# Reading substitutions in a minibinder against a LysR-family regulator

The target is a LysR-family DNA-binding transcriptional regulator from the Terrabacteria group, and the sequence used may be just one domain of it. The site spans helices, strands and loops, mixing hydrophobic side chains with charged and polar groups. An 88-residue minibinder meets it with its own strands, loops and helices.

Target sequence: MDLLKAKIFLYAIDSGSLTKAATKFDYTPSGISHMMSAFEKDVGFPLLTRTKNGVLPTENAQKLIPIIRAECQWDERFMQTASEIRGMVSGNLNIAAYSSIATHWLPTVIREFHKDYPNISVNLLDGVWQEVENNLEEQKADIGFYSYQPMIRHHWIPLREDEMVVAVPKNHPLAQQEAVRISDIEKEPLIMPAFGSDIDVVNVLKEENIKVEYQFSTLQNYSALGMVEKEMGLLITNQLITKGRTNNLKLLPFDPPRYITLGIAVPLENRRIPAVVKFVEYAKRILME

Starting binder: MSSVDRLFRILSRDELEELVDRILDFMADDDDDDDDVSREVRMRFGNYNFVIYRNKYGMTIFVSDPNGKFFSLSWSRAQILVRRVLER

Structure prediction before any mutation:
């Protein structure tokens, strides 16, 4: 299989756009179309459908996409292993991570890693739990940093526990307390991170069977903290997210205390990729408690 | 049950078509804003809140109800949904 055509195809369907693929790979629009037609001829059937707003994979292409992604990942492992044998590891490392981890933990790890592996290009994709997981399952990320959940099928490496807390405005009556029970906040307006789908927050609410009534939600936890500062509601979050942003907030632990485990997910097929092995080593040494 | 199958159970045909139209609008690629800025659009069908979220790696559709139950579709799953709705 022509791996360049395969990589272009994956980029086109991931972005939904042949034009974006043309720009990314330095081809003209007609050049990209020609390459995709040639790839379809090599495979023996159409792989792309044009829509009014871009491109989609065909039904037959959808059956091949996981295989094509795996072949591209084996090529990356091959190239990294060959470069390691030559004594100079080179290649790409794509990391998906919770935004809090990407902000507060990973820059130090990446800096130290890069000193020893300057020929590995590190790309960092921050997001919420489901985005990290999607990127791992679709092999868009080589490793992931998020919270432990029972459905994880990847090799799991715990790093630290982090405490769940409630952020309240400093003038809120609850700010006088040393801790909070879920019952104390169920009547309060809640700001829901990740559009109501933050798994760590949802797990807290589900355990107490709390009815969620919210008017405000945002993807980014920093935006959610700003809403608390403006007295728009309370936020269930974890301590790492709040780091550096506590001036107009009071953080209240739960009674009893609640924790999440933050760690590294390594897809089983990626465990022996040289960049992955080495980066995990640095992350464990720097971040593990 | 797949997240696509769940959507066919909870949405009417008209709602599925509207959702697909919004997904296709986010597939547009003839703008100049192709930096890695994320985009979102929100919609509501009955008791369910939908957020179509896009970044440079694709889309995720988040679906939640007022009781905090949720599921999502990856971009790969969303593409399957679009095809099934358009080809029906």
């Amino acid at each position: 299989m022509d791996l360049l055509k395969a990589k272009i195809f994956l980029y086109a369907i991931d972005s939904g756009s042949l034009t974006k693929a043309a720009t990314k790979f330095d081809y003209t629009p007609s050049g990209i179309s020609h390459m995709m037609s040639a790839f379809e001829k090599d495979v023996g059937f159409p792989l792309l459908t044009r829509t009014k707003n871009g491109v989609l994979p065909t039904e037959n292409a959808q059956k091949l996409i996981p295989i094509i992604r795996a072949e591209c990942q084996w090529d990356e492992r091959f190239m990294q292993t060959a470069s390691e044998i030559r004594g100079m590891v080179s290649g790409n490392l794509n990391i998906a991570a919770y935004s809090s981890i990407a902000t507060h933990w990973l820059p130090t790890v990446i800096r130290e890693f890069h000193k020893d592996y300057p020929n590995i290009s590190v790309n960092l994709l921050d997001g919420v739990w489901q985005e990290v997981e999607n990127n791992l399952e679709e092999q868009k990320a080589d490793i992931g940093f998020y919270s432990y959940q029972p459905m994880i099928r990847h090799h799991w490496i715990p790093l630290r526990e982090d405490e769940m807390v409630v952020a309240v405005p400093k003038n809120h009556p609850l700010a006088q307390q040393e801790a909070v029970r879920i019952s104390d906040i169920e009547k309060e307006p809640l700001i829901m991170p990740a559009f109501g789908s933050d798994i760590d927050v949802v797990n807290v609410l589900k355990e107490e069977n709390i009815k969620v009534e919210y008017q405000f939600s945002t993807l980014q936890n920093y935006s959610a903290l700003g809403m608390v500062e403006k007295e728009m509601g309370l936020l269930i979050t974890n301590q790492l997210i709040t780091k550096g942003r506590t001036n107009n907030l009071k953080l209240l632990p739960f009674d009893p205390p609640r924790y999440i485990t933050l760690g590294i997910a390594v897809p089983l097929e990626n465990r022996r990729i040289p960049a992955v092995v080495k980066f995990v080593e640095y992350a464990k040494r720097i971040l593990m408690e | 049950m797949s997240s696509v199958d769940r959507l066919f159970r909870i949405l009417s045909r008209d709602e599925l078509e509207e959702l697909v139209d919004r997904i296709l609008d986010f597939m547009a690629d003839d703008d100049d804003d192709d930096d890695d800025v994320s985009r979102e659009v929100r919609m509501r069908f009955g008791n369910y809140n939908f957020v179509i979220y896009r970044n440079k790696y694709g889309m995720t559709i988040f679906v939640s109800d007022p009781n905090g139950k949720f599921f999502s579709l990856s971009w790969s799953r969303a593409q399957i949904l679009v095809r099934r709705v358009l080809e029906r």

All structures and binding effects described here are inferred by computation, not observed in experiments. Each design makes substitutions in the template, meaning the best binder so far, and is compared with it.

## Ala28Gly

In silico, the Ala28Gly variant's affinity improves over the starting binder. Ala28, in a binder loop, packs against the target's Asn53, which glycine only grazes. Next door, the binder's Met27 gains a contact with target Gly54, so a more flexible backbone may let the loop settle better. This design becomes the template.

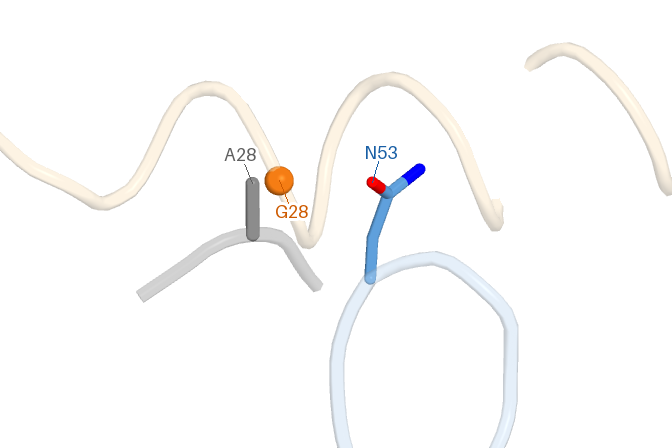
Ala28Gly beside target Asn53, with the old side chain gray, the new one orange and target residues blue, as in all the close-ups. These views use one predicted model apiece and draw its polar contacts as dashes; the description keeps to bonds found in a majority of the models.

## Phe70Arg

What is modeled next is Phe70Arg, and it appears to impair binding. Phe70, on the binder's fourth strand, rests against target Ser197 and Val202. Arginine still reaches both and hydrogen-bonds to the backbone of target Gly196, but packing is lost elsewhere, between binder Tyr53 and target Phe195 and between binder Met27 and target Gly54. The new bond probably cannot repay the loss of an aromatic ring on a partly hydrophobic surface. Phe70 stays.

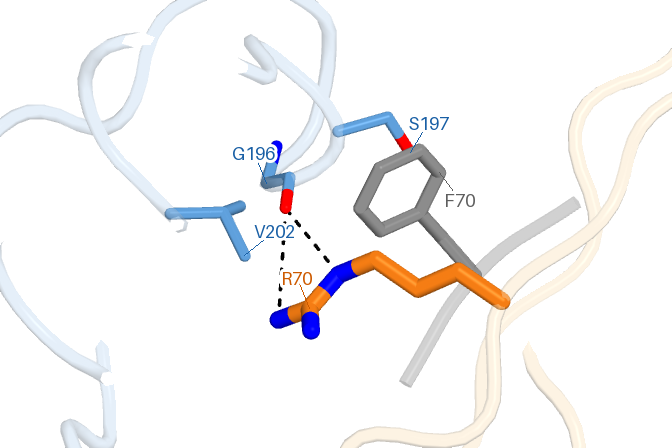
Phe70Arg with target Gly196, Ser197 and Val202.

## Ser72Val + Arg77Gln

Here is what Ser72Val + Arg77Gln does to this binder: it raises predicted affinity. On the fourth strand, Ser72 hardly reaches target Gln130 and Asn134, whereas valine, a good strand former, packs against Gln130. In the third helix, Arg77 has no lasting target contact, and glutamine only brushes target Asn134 and Glu138. The binder's Thr60 also gains packing and a hydrogen bond with target Glu131, though a few contacts elsewhere lapse. Neither substitution can be credited alone, and both enter the template.

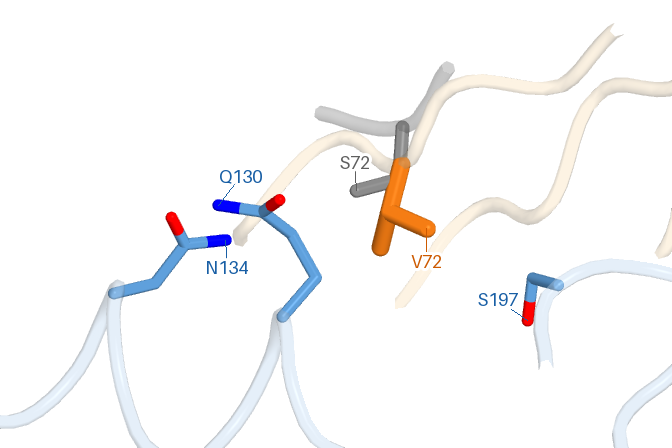
Ser72Val with target Gln130, Asn134 and Ser197.

## Met27Lys

The Met27Lys variant, set against the template, is predicted to be a far weaker binder. The loop residue Met27 lies across target Asn53, Gly54 and Leu56. With lysine, the complex has no reliable modeled arrangement, so there are no new contacts to interpret. Losing methionine's fit against the leucine may contribute, but the cause is uncertain. The template keeps Met27.

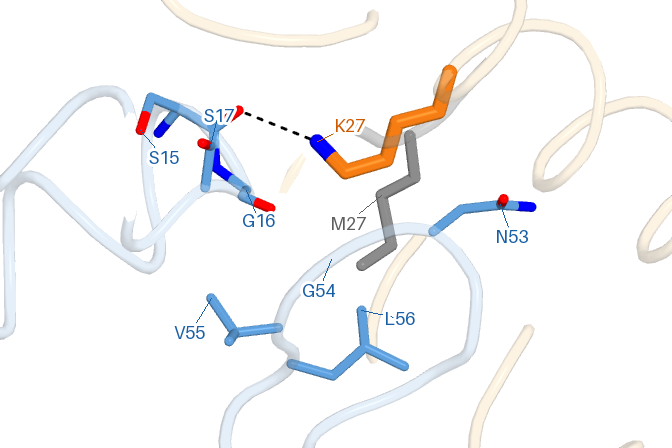
Met27Lys near target Ser15 to Ser17 and Asn53 to Leu56.

## Asp32Ser + Phe70Lys

Scoring Asp32Ser + Phe70Lys suggests poorer binding. Binder loop position 32 makes no stable target contact with either side chain. Lys70 leaves phenylalanine's partners, target Ser197 and Val202, for Gly196 and Tyr214. A salt bridge forms between binder Asp21 and target Lys52, while the binder's third helix loses hydrogen bonds to target Lys140 and Gln62. The result echoes Phe70Arg, although the pairing prevents blaming lysine alone. Neither substitution is kept.

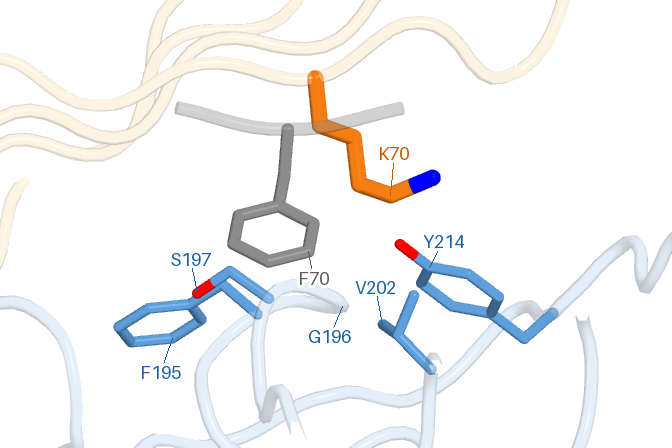
Phe70Lys with target Phe195, Gly196, Ser197, Val202 and Tyr214.

## Thr60Arg

The computed affinity of the Thr60Arg variant rises above the template's. Thr60, on the binder's third strand, touches and hydrogen-bonds to target Glu131. Arginine turns this into a salt bridge, and its positive charge is a plausible source of the gain. Hydrogen bonds also appear from binder Tyr57 to target Asp126 and from the backbone of binder Val72 to target Asn134. Arg60 is carried forward.

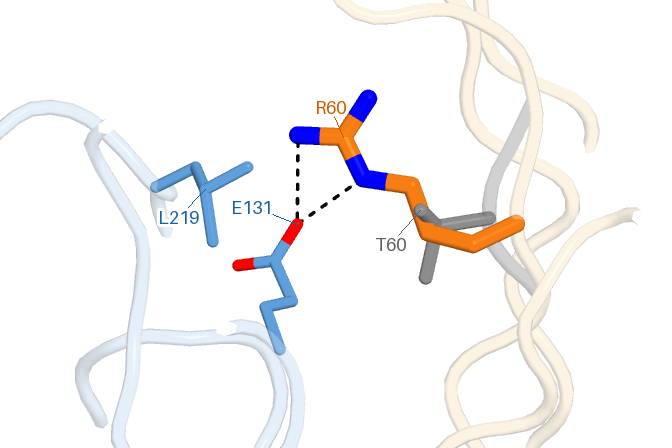
Thr60Arg with target Glu131 and Leu219.

## Met27Arg

Modeled here is Met27Arg, which appears to leave binding essentially unaffected. In this template, methionine packs against target Gly54 and Leu56. Arginine instead lies against target Gly16 and Asn53 and hydrogen-bonds to their backbones, while binder Tyr57 loses its bond to target Asp126.

Positive charge alone therefore seems not to explain the lysine result, although that came from an earlier template. Arginine's broad guanidinium group may find compensating bonds that lysine cannot. Met27 remains.

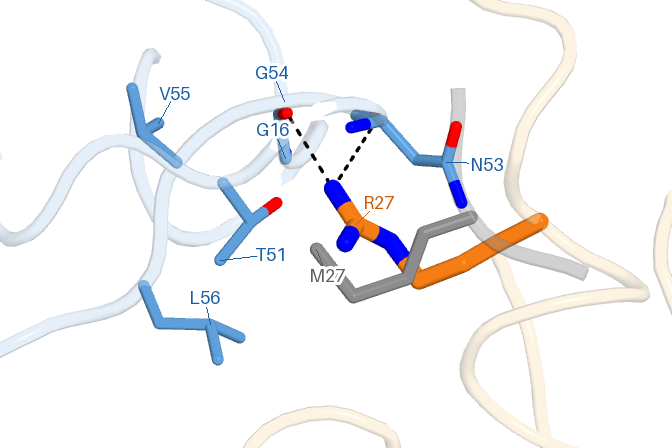
Met27Arg with target Gly16, Thr51 and Asn53 to Leu56.

## Tyr57Gln

Here is the predicted effect of Tyr57Gln: it raises affinity. Tyr57, in a binder loop, packs against target Leu125 and Asp126 and hydrogen-bonds to the latter. Glutamine keeps the leucine contact and bonds to the backbone of Asp126. A slim, flexible amide may suit this target strand better than a bulky ring, since it can reach the main chain. Gln57 joins the template.

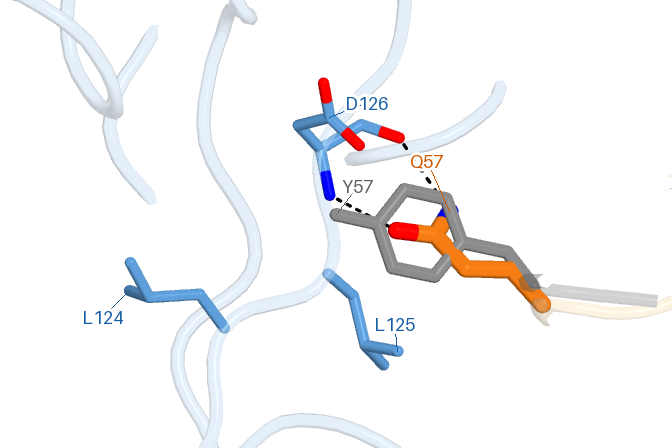
Tyr57Gln with target Leu124, Leu125 and Asp126.

## Asp29Glu

Set against the template, the Asp29Glu variant is expected to be an equivalent binder. Neither acid at this binder loop position holds a contact with the target, and the charge is conserved. A close approach of like charges, binder Arg54 and target Lys20, disappears without evident benefit. The template is unchanged.

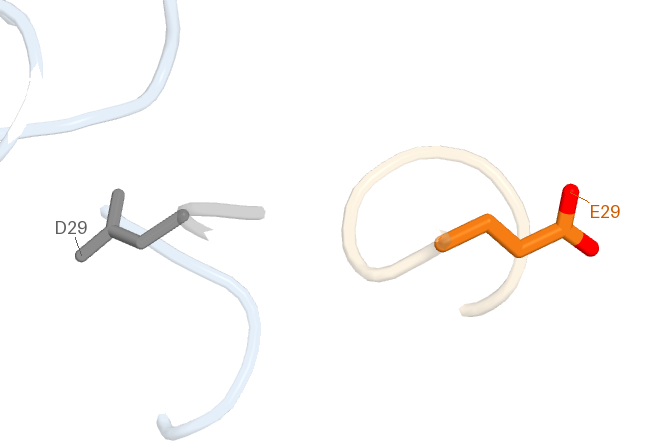
Asp29Glu, with the old binder laid onto the new pose and no target residue near enough to draw.

## Ser74Phe

Scoring Ser74Phe suggests much poorer binding. Ser74, in the loop before the binder's third helix, sits against target Asn134 and hydrogen-bonds to Glu138. Phenylalanine spreads over target Gln130, Glu131 and Asn134 but cannot make that bond, which binder Ser76 takes up.

Farther away, binder Tyr53 and Ser64 lose hydrogen bonds to target Gln220 and the Phe195 backbone, and binder Phe62 comes off target Glu131. A large ring on this polar patch probably displaces the binder's sheet. Ser74 is retained.

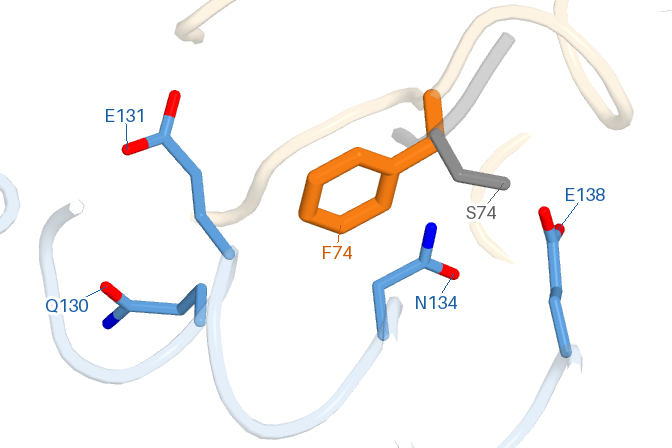
Ser74Phe with target Gln130, Glu131, Asn134 and Glu138.

## Asp30Ser

In silico, the Asp30Ser variant's affinity is on par with the template's. The substitution removes a charge from the binder's acidic loop, but neither residue engages the target steadily. Binder Arg54 again moves away from target Lys20 with no apparent reward. Asp30 stays.

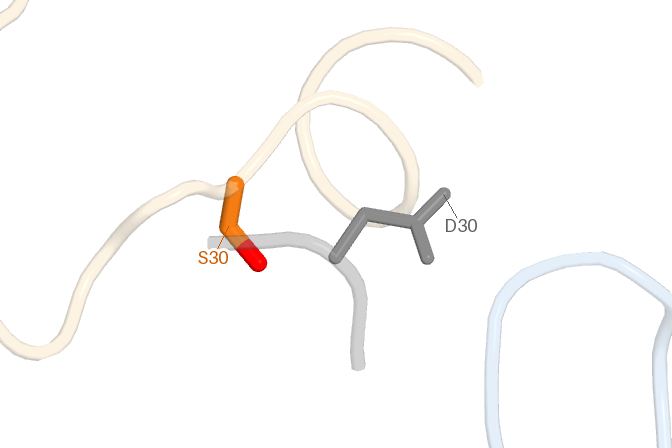
Asp30Ser, with the old binder laid onto the new pose and no target residue within drawing range.

## Arg60Tyr

The substitution modeled in this case is Arg60Tyr, and it appears to impair binding severely. Tyrosine still touches target Glu131, but the salt bridge is gone. Binder Phe62 loses its contact with that glutamate, and binder Ser64 lets go of target Phe195 and Gly196, although binder Ser76 gains a bond to target Glu138. Arginine has now outperformed both threonine and tyrosine, which points to charge pairing, more than size, as the need here. Arg60 is kept.

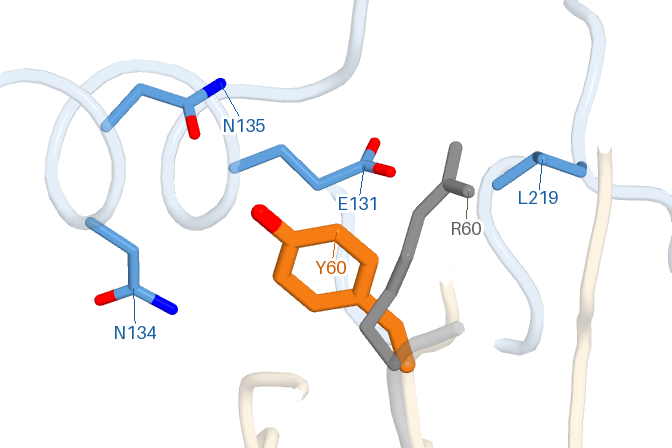
Arg60Tyr with target Glu131, Asn134, Asn135 and Leu219.

## Leu24Asp

Here is what Leu24Asp does in the model: it keeps affinity about the same. Leu24, in the binder's second helix, only skims target Asn53 and Leu56. Aspartate hydrogen-bonds to Asn53 through both its side chain and its backbone. Such bonds at an interface's edge may merely replace bonds to water. The template keeps leucine.

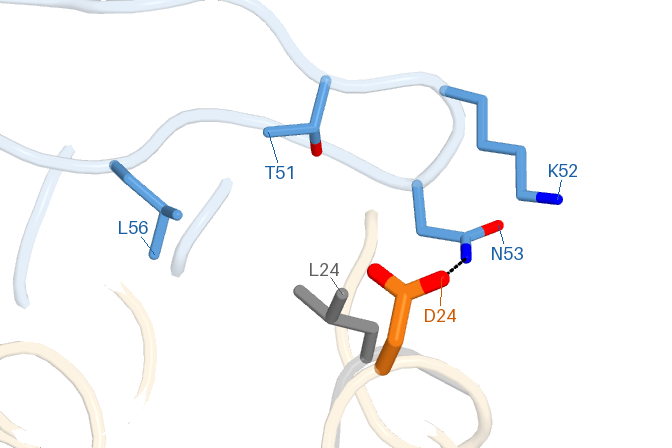
Leu24Asp with target Thr51, Lys52, Asn53 and Leu56.

## Arg42Lys

The Arg42Lys variant is predicted to bind about as well as the template. From the binder's first strand, Arg42 packs against target Phe195 and hydrogen-bonds to the backbone of Ser217. Lysine sustains neither contact, while binder Arg83 gains packing against target Gln62. The contacts do not clearly explain this tolerance, though other binder residues also cover Phe195. Arg42 remains.

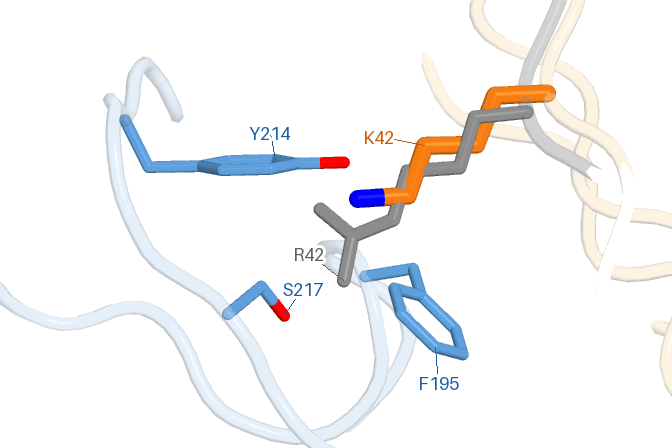
Arg42Lys with target Phe195, Tyr214 and Ser217.

## Asn49Val + Gln57Tyr

Scoring Asn49Val + Gln57Tyr suggests weaker binding. Asn49, on the binder's second strand, grazes target Tyr214, and valine has no steady partner. Tyr57 resumes its former contacts with target Leu125 and Asp126, giving up glutamine's backbone bond. Hydrogen bonds to target Ser217, Gln220 and Lys211 vanish, while one to Lys206 appears. The decline agrees with the earlier preference for Gln57, but valine may share responsibility. Neither substitution is adopted.

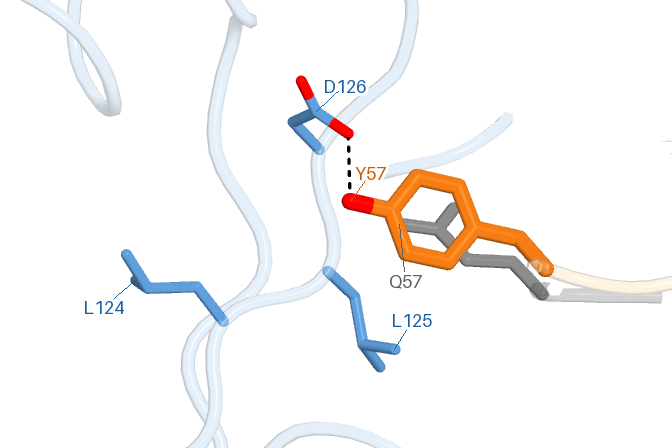
Gln57Tyr with target Leu124, Leu125 and Asp126.

## The best design

The best design carries Ala28Gly + Tyr57Gln + Thr60Arg + Ser72Val + Arg77Gln. It is predicted to bind far better than the starting binder, with a confidently modeled interface.

Final binder: MSSVDRLFRILSRDELEELVDRILDFMGDDDDDDDDVSREVRMRFGNYNFVIYRNKQGMRIFVSDPNGKFFVLSWSQAQILVRRVLER

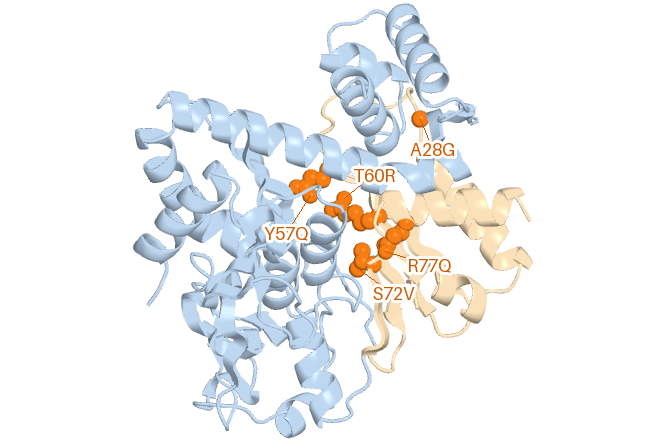
The final complex, with the target pale blue, the binder pale orange and side chains that differ from the start as orange spheres.

## What this target wants from a binder

The predictions favor a hydrophobic center with well-matched polar partners around it. Binder Val51, Tyr53 and Phe62 cover target Phe195, and binder Trp75, Gln79 and Arg83 hold the third helix against the target's N-terminal region, although none of these was varied.

Among the tested binder positions, the models prefer arginine at 60 to pair with target Glu131, a small hydrogen-bonding residue at 74 for target Glu138, and phenylalanine at 70 against target Ser197, Ile199 and Val202. They also favor glutamine at 57 for the target's Asp126 backbone, glycine at 28, and Val72 together with Gln77. Methionine at 27 fits against target Leu56, with arginine a comparable alternative.

The predictions argue against aromatic rings at binder positions 60 and 74, lysine at 27 and positive charge at 70. The substitutions tried at 24, 29, 30 and 42 make little computed difference, a reminder that gaining or losing a contact need not change predicted affinity.